# Substitutions in a nanobody designed against a DUF971 domain-containing protein

Target, a DUF971 domain-containing protein from Myxococcota: MSETIQPVEIHAPQGAQRLEIVWEDGVRAGYSHRVLRGFCPCAKCQGHQGPIQWLEYIEAYPPEKLLIDEIFEVGSYAIGFKFSDGHSTGIYRYGLLRALTGLEGRSFEQLRTVSFER

Starting nanobody, numbered sequentially rather than by an antibody scheme: QVQLVESGGGSVQAGGSLRLSCAASGSLSSFKAMAWFRQAPGKGREGVAVILSVKIYLDAVKGRFTISQDNAKNTLYLQMNSLKPEDTAMYYCAATNSPKIRLTSEYDDPDGYWGQGTQVTVSS

Here is the predicted structure of the unmutated complex.
């Protein structure tokens, strides 16, 4: 039996440009706000079909547009964020959040080469 | 009606620890979220930590604080370590059925419950 790994803790320092997630399997991972925003899964960002891809226009965002103003749960399967650019429509299933592990610190060129299932 | 009563505040030297408690008259497990907020003199109220189905640390305190809940004792806790003068504030316990948590503004759930607060003062 395979279970979706779920988050246990989220550490979201105000004014920071990253958050941490502690996963139920003990993994502790950091996620830059830019990576989270740049892989926003919503239809406005990604269209209605195809994989979730890096949003190149996020590369030019100043840090002030990448603050996380709100975190909210969606059912028992996802988390949403409201970013300081006003964007709040992304629903990040836990599988997506987990798949974004390890992308913090990657170059924009590297981020352009990866994609994720919806 | 649910009443929330904070305790455990006080004065402590920098580097010290305090454990805040929030006792509830009703079952804490009936709420969607439990949280600690704080308000320093001359500043707005800010979030410190929230328990939902996941724990969220809204954290100017850089990992020094830990939120926890003991449902058998119907009590919410905030363990505060390595205290600094900047942590001086009135600390409030809150409970709500709203799934939405604000990181950068005063929490304003009109259906939420708030305690009266407990003062924490950290001297250098």
């Amino acid at each position: 039996m395979s279970e979706t790994i779920q988050p246990v803790e989220i550490h979201a320092p105000q004014g920071a440009q990253r958050l941490e997630i502690v996963w139920e399997d003990g993994v502790r991972a950091g996620y830059s706000h830019r990576v989270l925003r740049g892989f926003c899964p919503c239809a406005k960002c990604q269209g209605h079909q195809g994989p979730i891809q890096w949003l190149e226009y996020i590369e030019a965002y100043p840090p002030e547009k990448l603050l996380i103003d709100e975190i909210f749960e969606v059912g028992s399967y996802a988390i949403g964020f409201k970013f300081s650019d006003g964007h709040s429509t992304g629903i990040y299933r836990y599988g997506l959040l987990r798949a974004l592990t390890g992308l913090e610190g990657r170059s924009f060129e590297q981020l352009r080469t990866v994609s994720f299932e919806r | 009606q649910v009443q929330l009563v904070e305790s455990g505040g006080g004065s402590v030297q920098a580097g010290g620890s305090l454990r805040l408690s929030c006792a509830a008259s009703g079952s804490l497990s009936s709420f969607k979220a439990m949280a600690w907020f704080r308000q320093a003199p001359g500043k707005g109220r800010e979030g410190v930590a929230v328990i939902l189905s996941v724990k969220i640390y809204l954290d100017a305190v850089k990992g020094r604080f830990t939120i926890s809940q003991d449902n058998a004792k119907n009590t919410l806790y905030l363990q505060m370590n390595s205290l600094k003068p900047e942590d001086t504030a009135m600390y409030y316990c809150a409970a709500t059925n709203s799934p939405k948590i604000r990181l950068t503004s005063e929490y304003d759930d009109p259906d939420g419950y708030w305690g009266q607060g407990t003062q924490v003062t950290v001297s250098s």

All structures and binding effects described here were computed, not measured.

## S to H at position 53, K to M at 55, D to E at 59, L to V at 103

These substitutions were predicted to render the binder less sticky toward the target. Originally, binder S53 hydrogen-bonded to target E73, and binder L103 lay against target I68, D69 and I71. The variant could not be placed reliably, leaving the cause unresolved, and the starting design was kept.

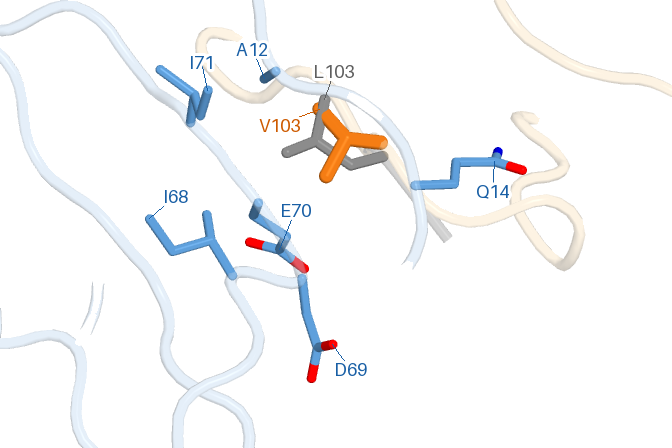
L to V at position 103 is shown near target I68, D69 and I71, with the old side chain gray, the new one orange and target residues blue. Only one of the repeated predictions is pictured each time, with dashes for its possible hydrogen bonds; the description keeps to bonds found in a majority of the models.

## S to T at position 53, Y to N at 57, L to Y at 58, I to V at 101

The prediction classified this variant as affinity-reducing, and it was dropped. Binder Y57 had rested against target E9 and H11, a surface that asparagine might cover poorly. With four substitutions and no dependable model of the complex, that explanation remained tentative.

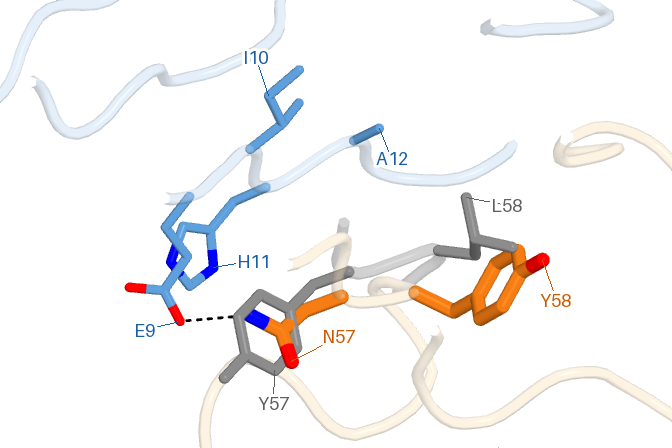
Y to N at position 57 and L to Y at 58 are shown beside target E9 to A12.

## I to L at position 56

When this substitution was applied, predicted binding went down, so isoleucine stayed. Binder I56 had touched target I10 and I71, bridging two strands, whereas the variant had no well-defined binding mode. Leucine is similarly hydrophobic but branches differently, suggesting that shape mattered here.

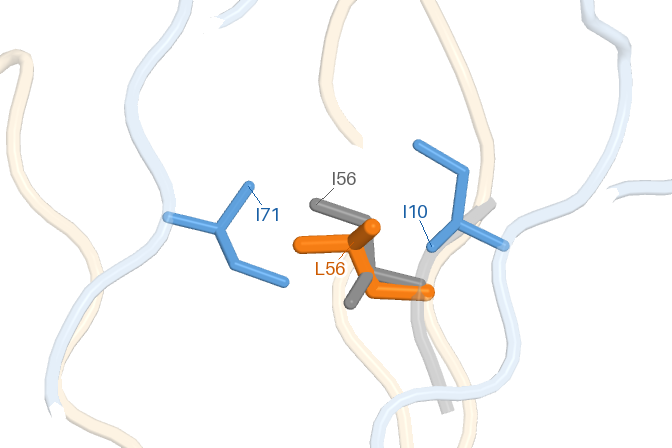
I to L at position 56 is shown with target I10 and I71.

## Y to A at position 57, L to K at 58

This pair was a likely setback and was not retained. Alanine removed the ring that met target E9 and H11, while binder L58 had only grazed target A12. Loss of the ring was a plausible cause, but the variant's placement was uncertain.

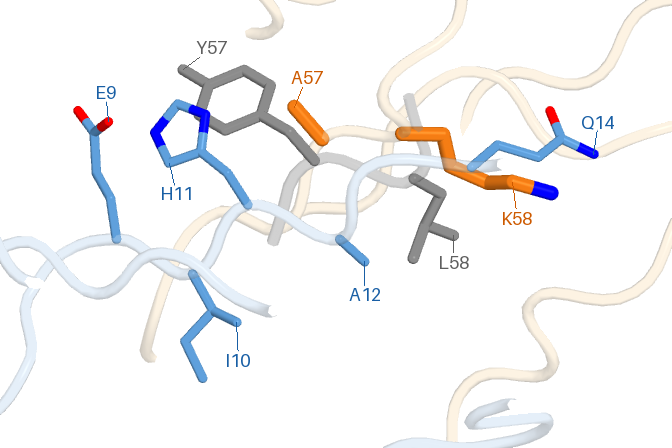
Y to A at position 57 and L to K at 58 are shown near target E9, H11 and A12.

## K to R at position 100

With this substitution, the binder was predicted to bind more avidly, and the variant became the running best. Binder R100 kept the salt bridge to target E70 and added packing against target F72, probably because its broad guanidinium group suits both carboxylates and aromatic rings. Elsewhere, binder V54 gained a backbone hydrogen bond to target E73 and binder R102 settled against target E70, while binder K55 lost packing with target E9.

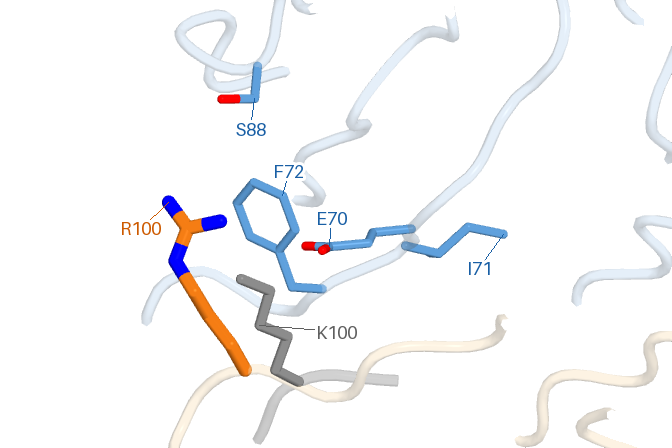
K to R at position 100 is shown with target E70 and F72.

## L to I at position 28, V to F at 54, I to V at 101, T to Q at 104

Modelled recognition of the target improved, and all four substitutions were carried forward. Binder F54 retained contact with target P7, V8 and I10, left E9 and reached I79, suggesting fuller coverage of a hydrophobic patch. Binder V101 formed a backbone hydrogen bond with target I71, whereas binder Q104 made only marginal contact and I28 none that persisted. No substitution could be credited alone.

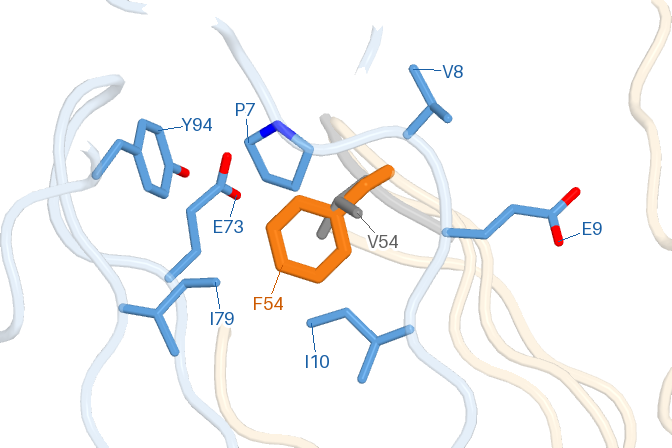
V to F at position 54 is shown among target P7, V8, I10 and I79.

## R to Y at position 102

This substitution left the binder less sticky in the prediction and was discarded. Tyrosine still lay against target E70 but could not form arginine's salt bridge. A new backbone hydrogen bond from binder L103 to target Q14 apparently offered too little compensation.

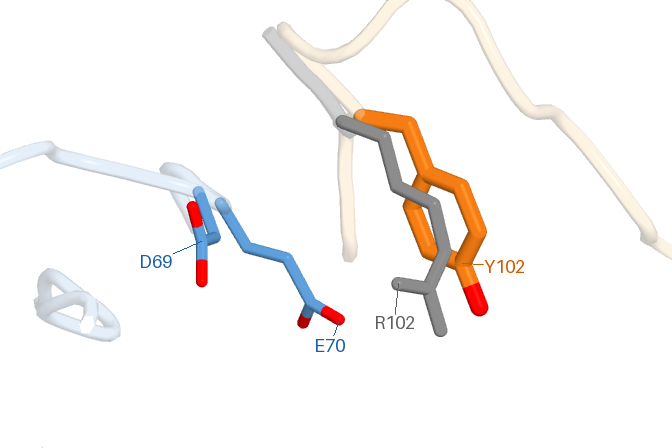
R to Y at position 102 is shown beside target D69 and E70.

## Y to T at position 57, L to Y at 58, L to Y at 103, S to F at 105

This variant was computed to be strongly affinity-reducing and was set aside. Binder T57 hydrogen-bonded to target E9 but lacked tyrosine's packing there and at target H11. Binder Y103 gained a hydrogen bond to target H33 but lost backbone pairing with target D69, and binder I56 parted from target I10. The new polar contacts seemingly did not offset these losses.

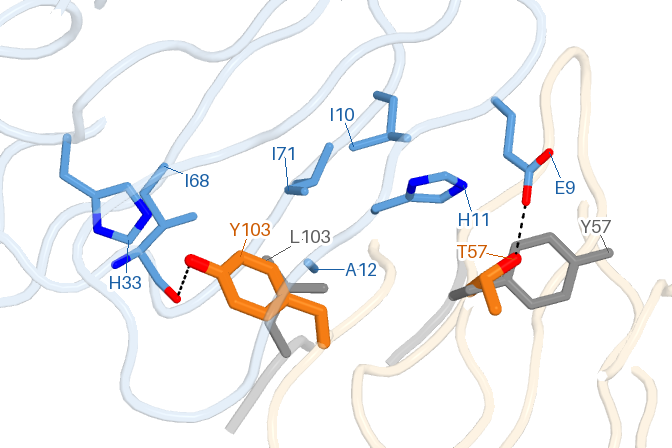
L to Y at position 103 and Y to T at 57 are shown with target E9, H11, H33 and I68.

## R to P at position 102, S to G at 105

Once these substitutions were applied, predicted binding rose sharply, giving a new running best. The contacts did not explain this: binder P102 only brushed target D69 and E70, the salt bridge was gone, and binder position 105 had no lasting contact before or after. Proline's rigidity, glycine's freedom or both may have favored the bound shape of the CDR3 loop.

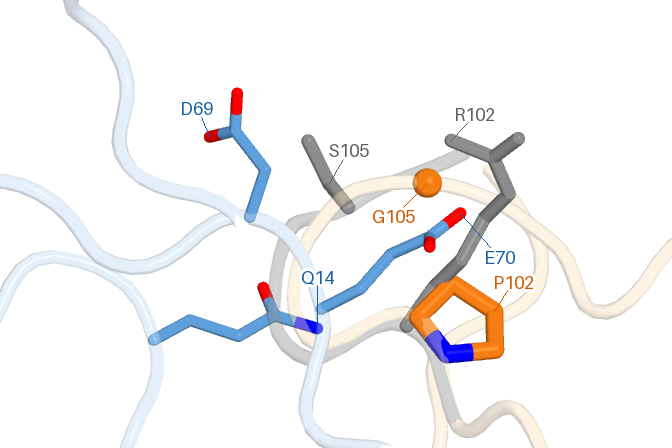
R to P at position 102 and S to G at 105 are shown with target Q14, D69 and E70.

## L to F at position 52, V to L at 101

This pair was predicted to be a large setback and was dropped. Binder F52 made fuller contact with target E73, while binder F54 lost its own. Binder L101 preserved the backbone bond to target I71. These modest shifts did not account for the size of the decline.

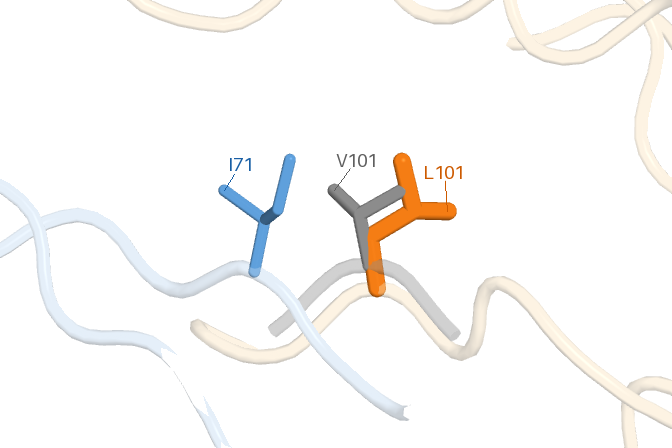
V to L at position 101 is shown beside target I71.

## T to S at position 96, P to A at 99

With these substitutions, the binder was expected to bind much as before, and the running best stood. Binder position 96 still had no steady contact. Binder A99 kept proline's backbone hydrogen bond with target E73, which evidently did not require the ring.

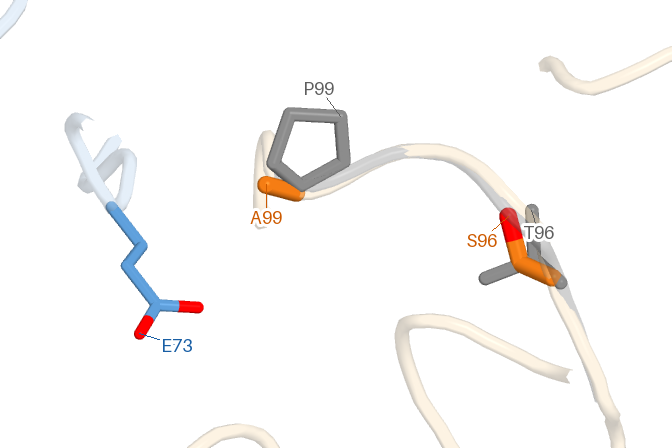
P to A at position 99 and T to S at 96 are shown with target E73.

## Y to A at position 57

Predicted recognition deteriorated with this substitution, so tyrosine was retained. Binder A57 kept the backbone bonds to target I10 and A12 and still touched H11, but no longer E9. Binder Q104 also lost its contacts with target I68 and D69. This isolated change suggested that the tyrosine side chain contributed beyond backbone pairing.

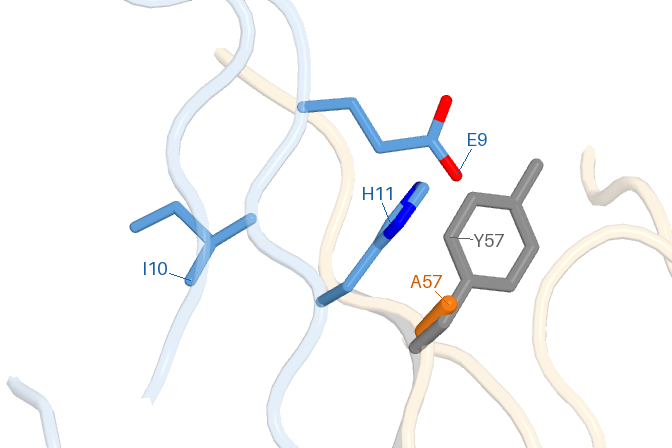
Y to A at position 57 is shown with target E9, I10 and H11.

## F to W at position 54, K to R at 55, D to Y at 59, L to I at 103

Together, these substitutions made the modelled binder less sticky and were not kept. Binder W54 added packing with target I71 and a hydrogen bond to target Y94, and binder R55 formed a salt bridge with target E9. Binder I103 reached target Q14 but lost A12 and E70. The added contacts thus brought no net benefit, and the cause was not isolated.

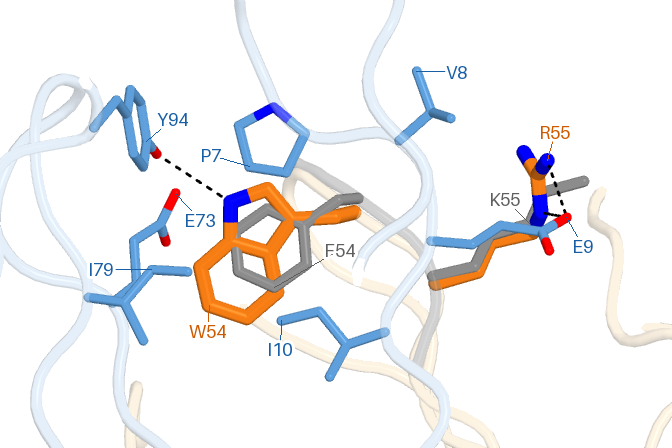
F to W at position 54 and K to R at 55 are shown near target E9, I79 and Y94.

## Y to P at position 57, V to A at 101

The computed classification was affinity-reducing, and the variant was discarded. Binder P57 still touched target E9 and H11 but lost backbone pairing with target I10 and A12, consistent with proline's missing amide hydrogen and restricted geometry. Binder A101 kept its bond to target I71, although binder I56 lost contact there.

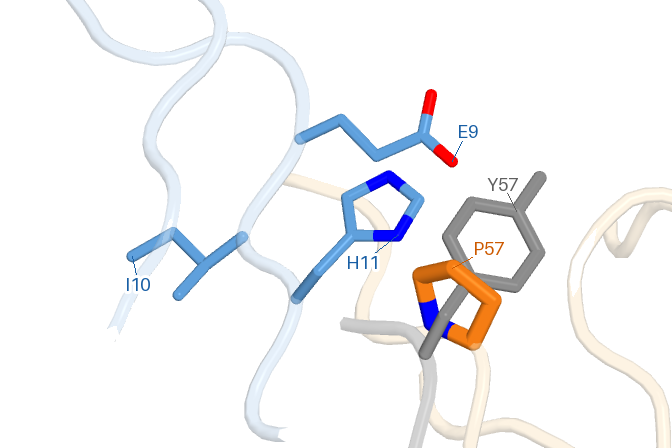
Y to P at position 57 is shown beside target E9, I10 and H11.

## F to L at position 54, K to N at 55, P to F at 99, R to I at 100

With these applied, predicted binding fell steeply, and none was kept. Binder L54 no longer reached target E73 or I79, and binder F99 lost the backbone bond to target E73. Binder I100 gave up both the salt bridge to target E70 and contact with target F72. Any of these losses could have contributed; binder N55 preserved its backbone pairing.

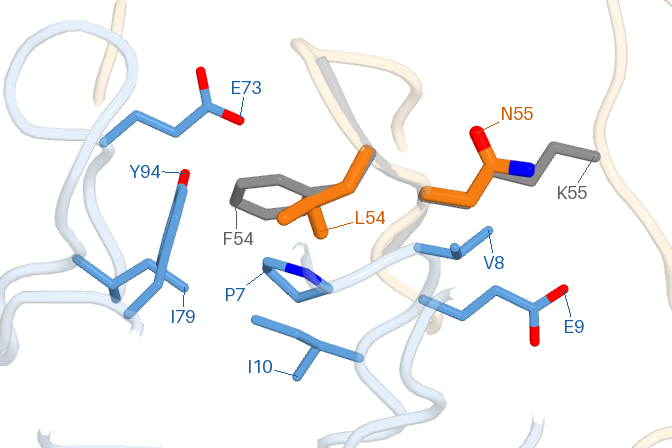
F to L at position 54 and K to N at 55 are shown with target V8, I10, E73 and I79.

## I to P at position 56, R to Q at 100

Recognition was predicted to deteriorate markedly, leaving the running best unchanged. No reliable complex emerged. Proline may have distorted the binder segment paired with target V8 to A12, and neutral glutamine could not replace the salt bridge to target E70.

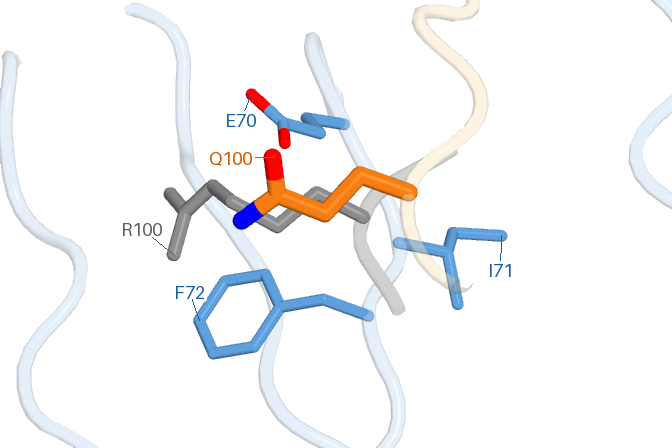
R to Q at position 100 is shown with target E70, I71 and F72.

## The final design and what the predictions favored

The overall best combined L to I at position 28, V to F at 54, K to R at 100, I to V at 101, R to P at 102, T to Q at 104 and S to G at 105. It was predicted to bind far better than the starting design, through a confidently modelled interface.

Final sequence: QVQLVESGGGSVQAGGSLRLSCAASGSISSFKAMAWFRQAPGKGREGVAVILSFKIYLDAVKGRFTISQDNAKNTLYLQMNSLKPEDTAMYYCAATNSPRVPLQGEYDDPDGYWGQGTQVTVSS

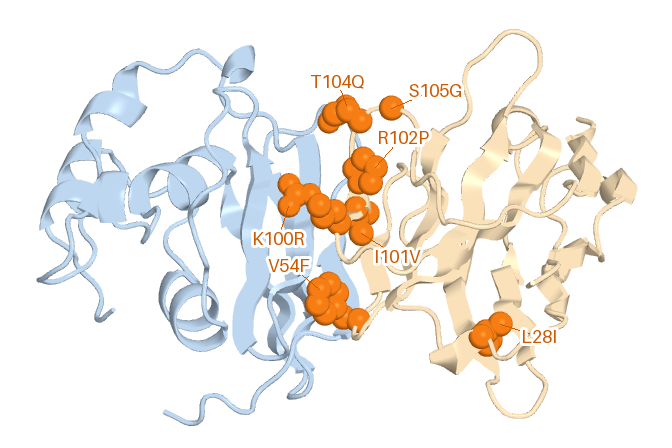
The final complex is shown with the target pale blue, the binder pale orange and side chains differing from the start as orange spheres.

The predictions favored backbone pairing along two stretches of the target. In CDR2, binder positions 55, 57 and 58 bonded to target V8, I10, A12 and Q14. In CDR3, binder positions 99, 101 and 103 bonded to target E73, I71 and D69.

Among binder side chains, single substitutions supported isoleucine at 56 against target I10 and I71, tyrosine at 57 against target E9 and H11, and arginine at 100 against target E70 and F72. Phenylalanine at 54, valine at 101, leucine at 103, and proline at 102 with glycine at 105 were favored only on evidence from combined changes.

The predictions argued against shrinking binder Y57, altering the branching of I56 or placing tyrosine at 102. Less directly, they disfavored proline at binder positions 56 or 57 and a neutral residue at 100. Extra hydrogen bonds or salt bridges did not by themselves signal better predicted binding.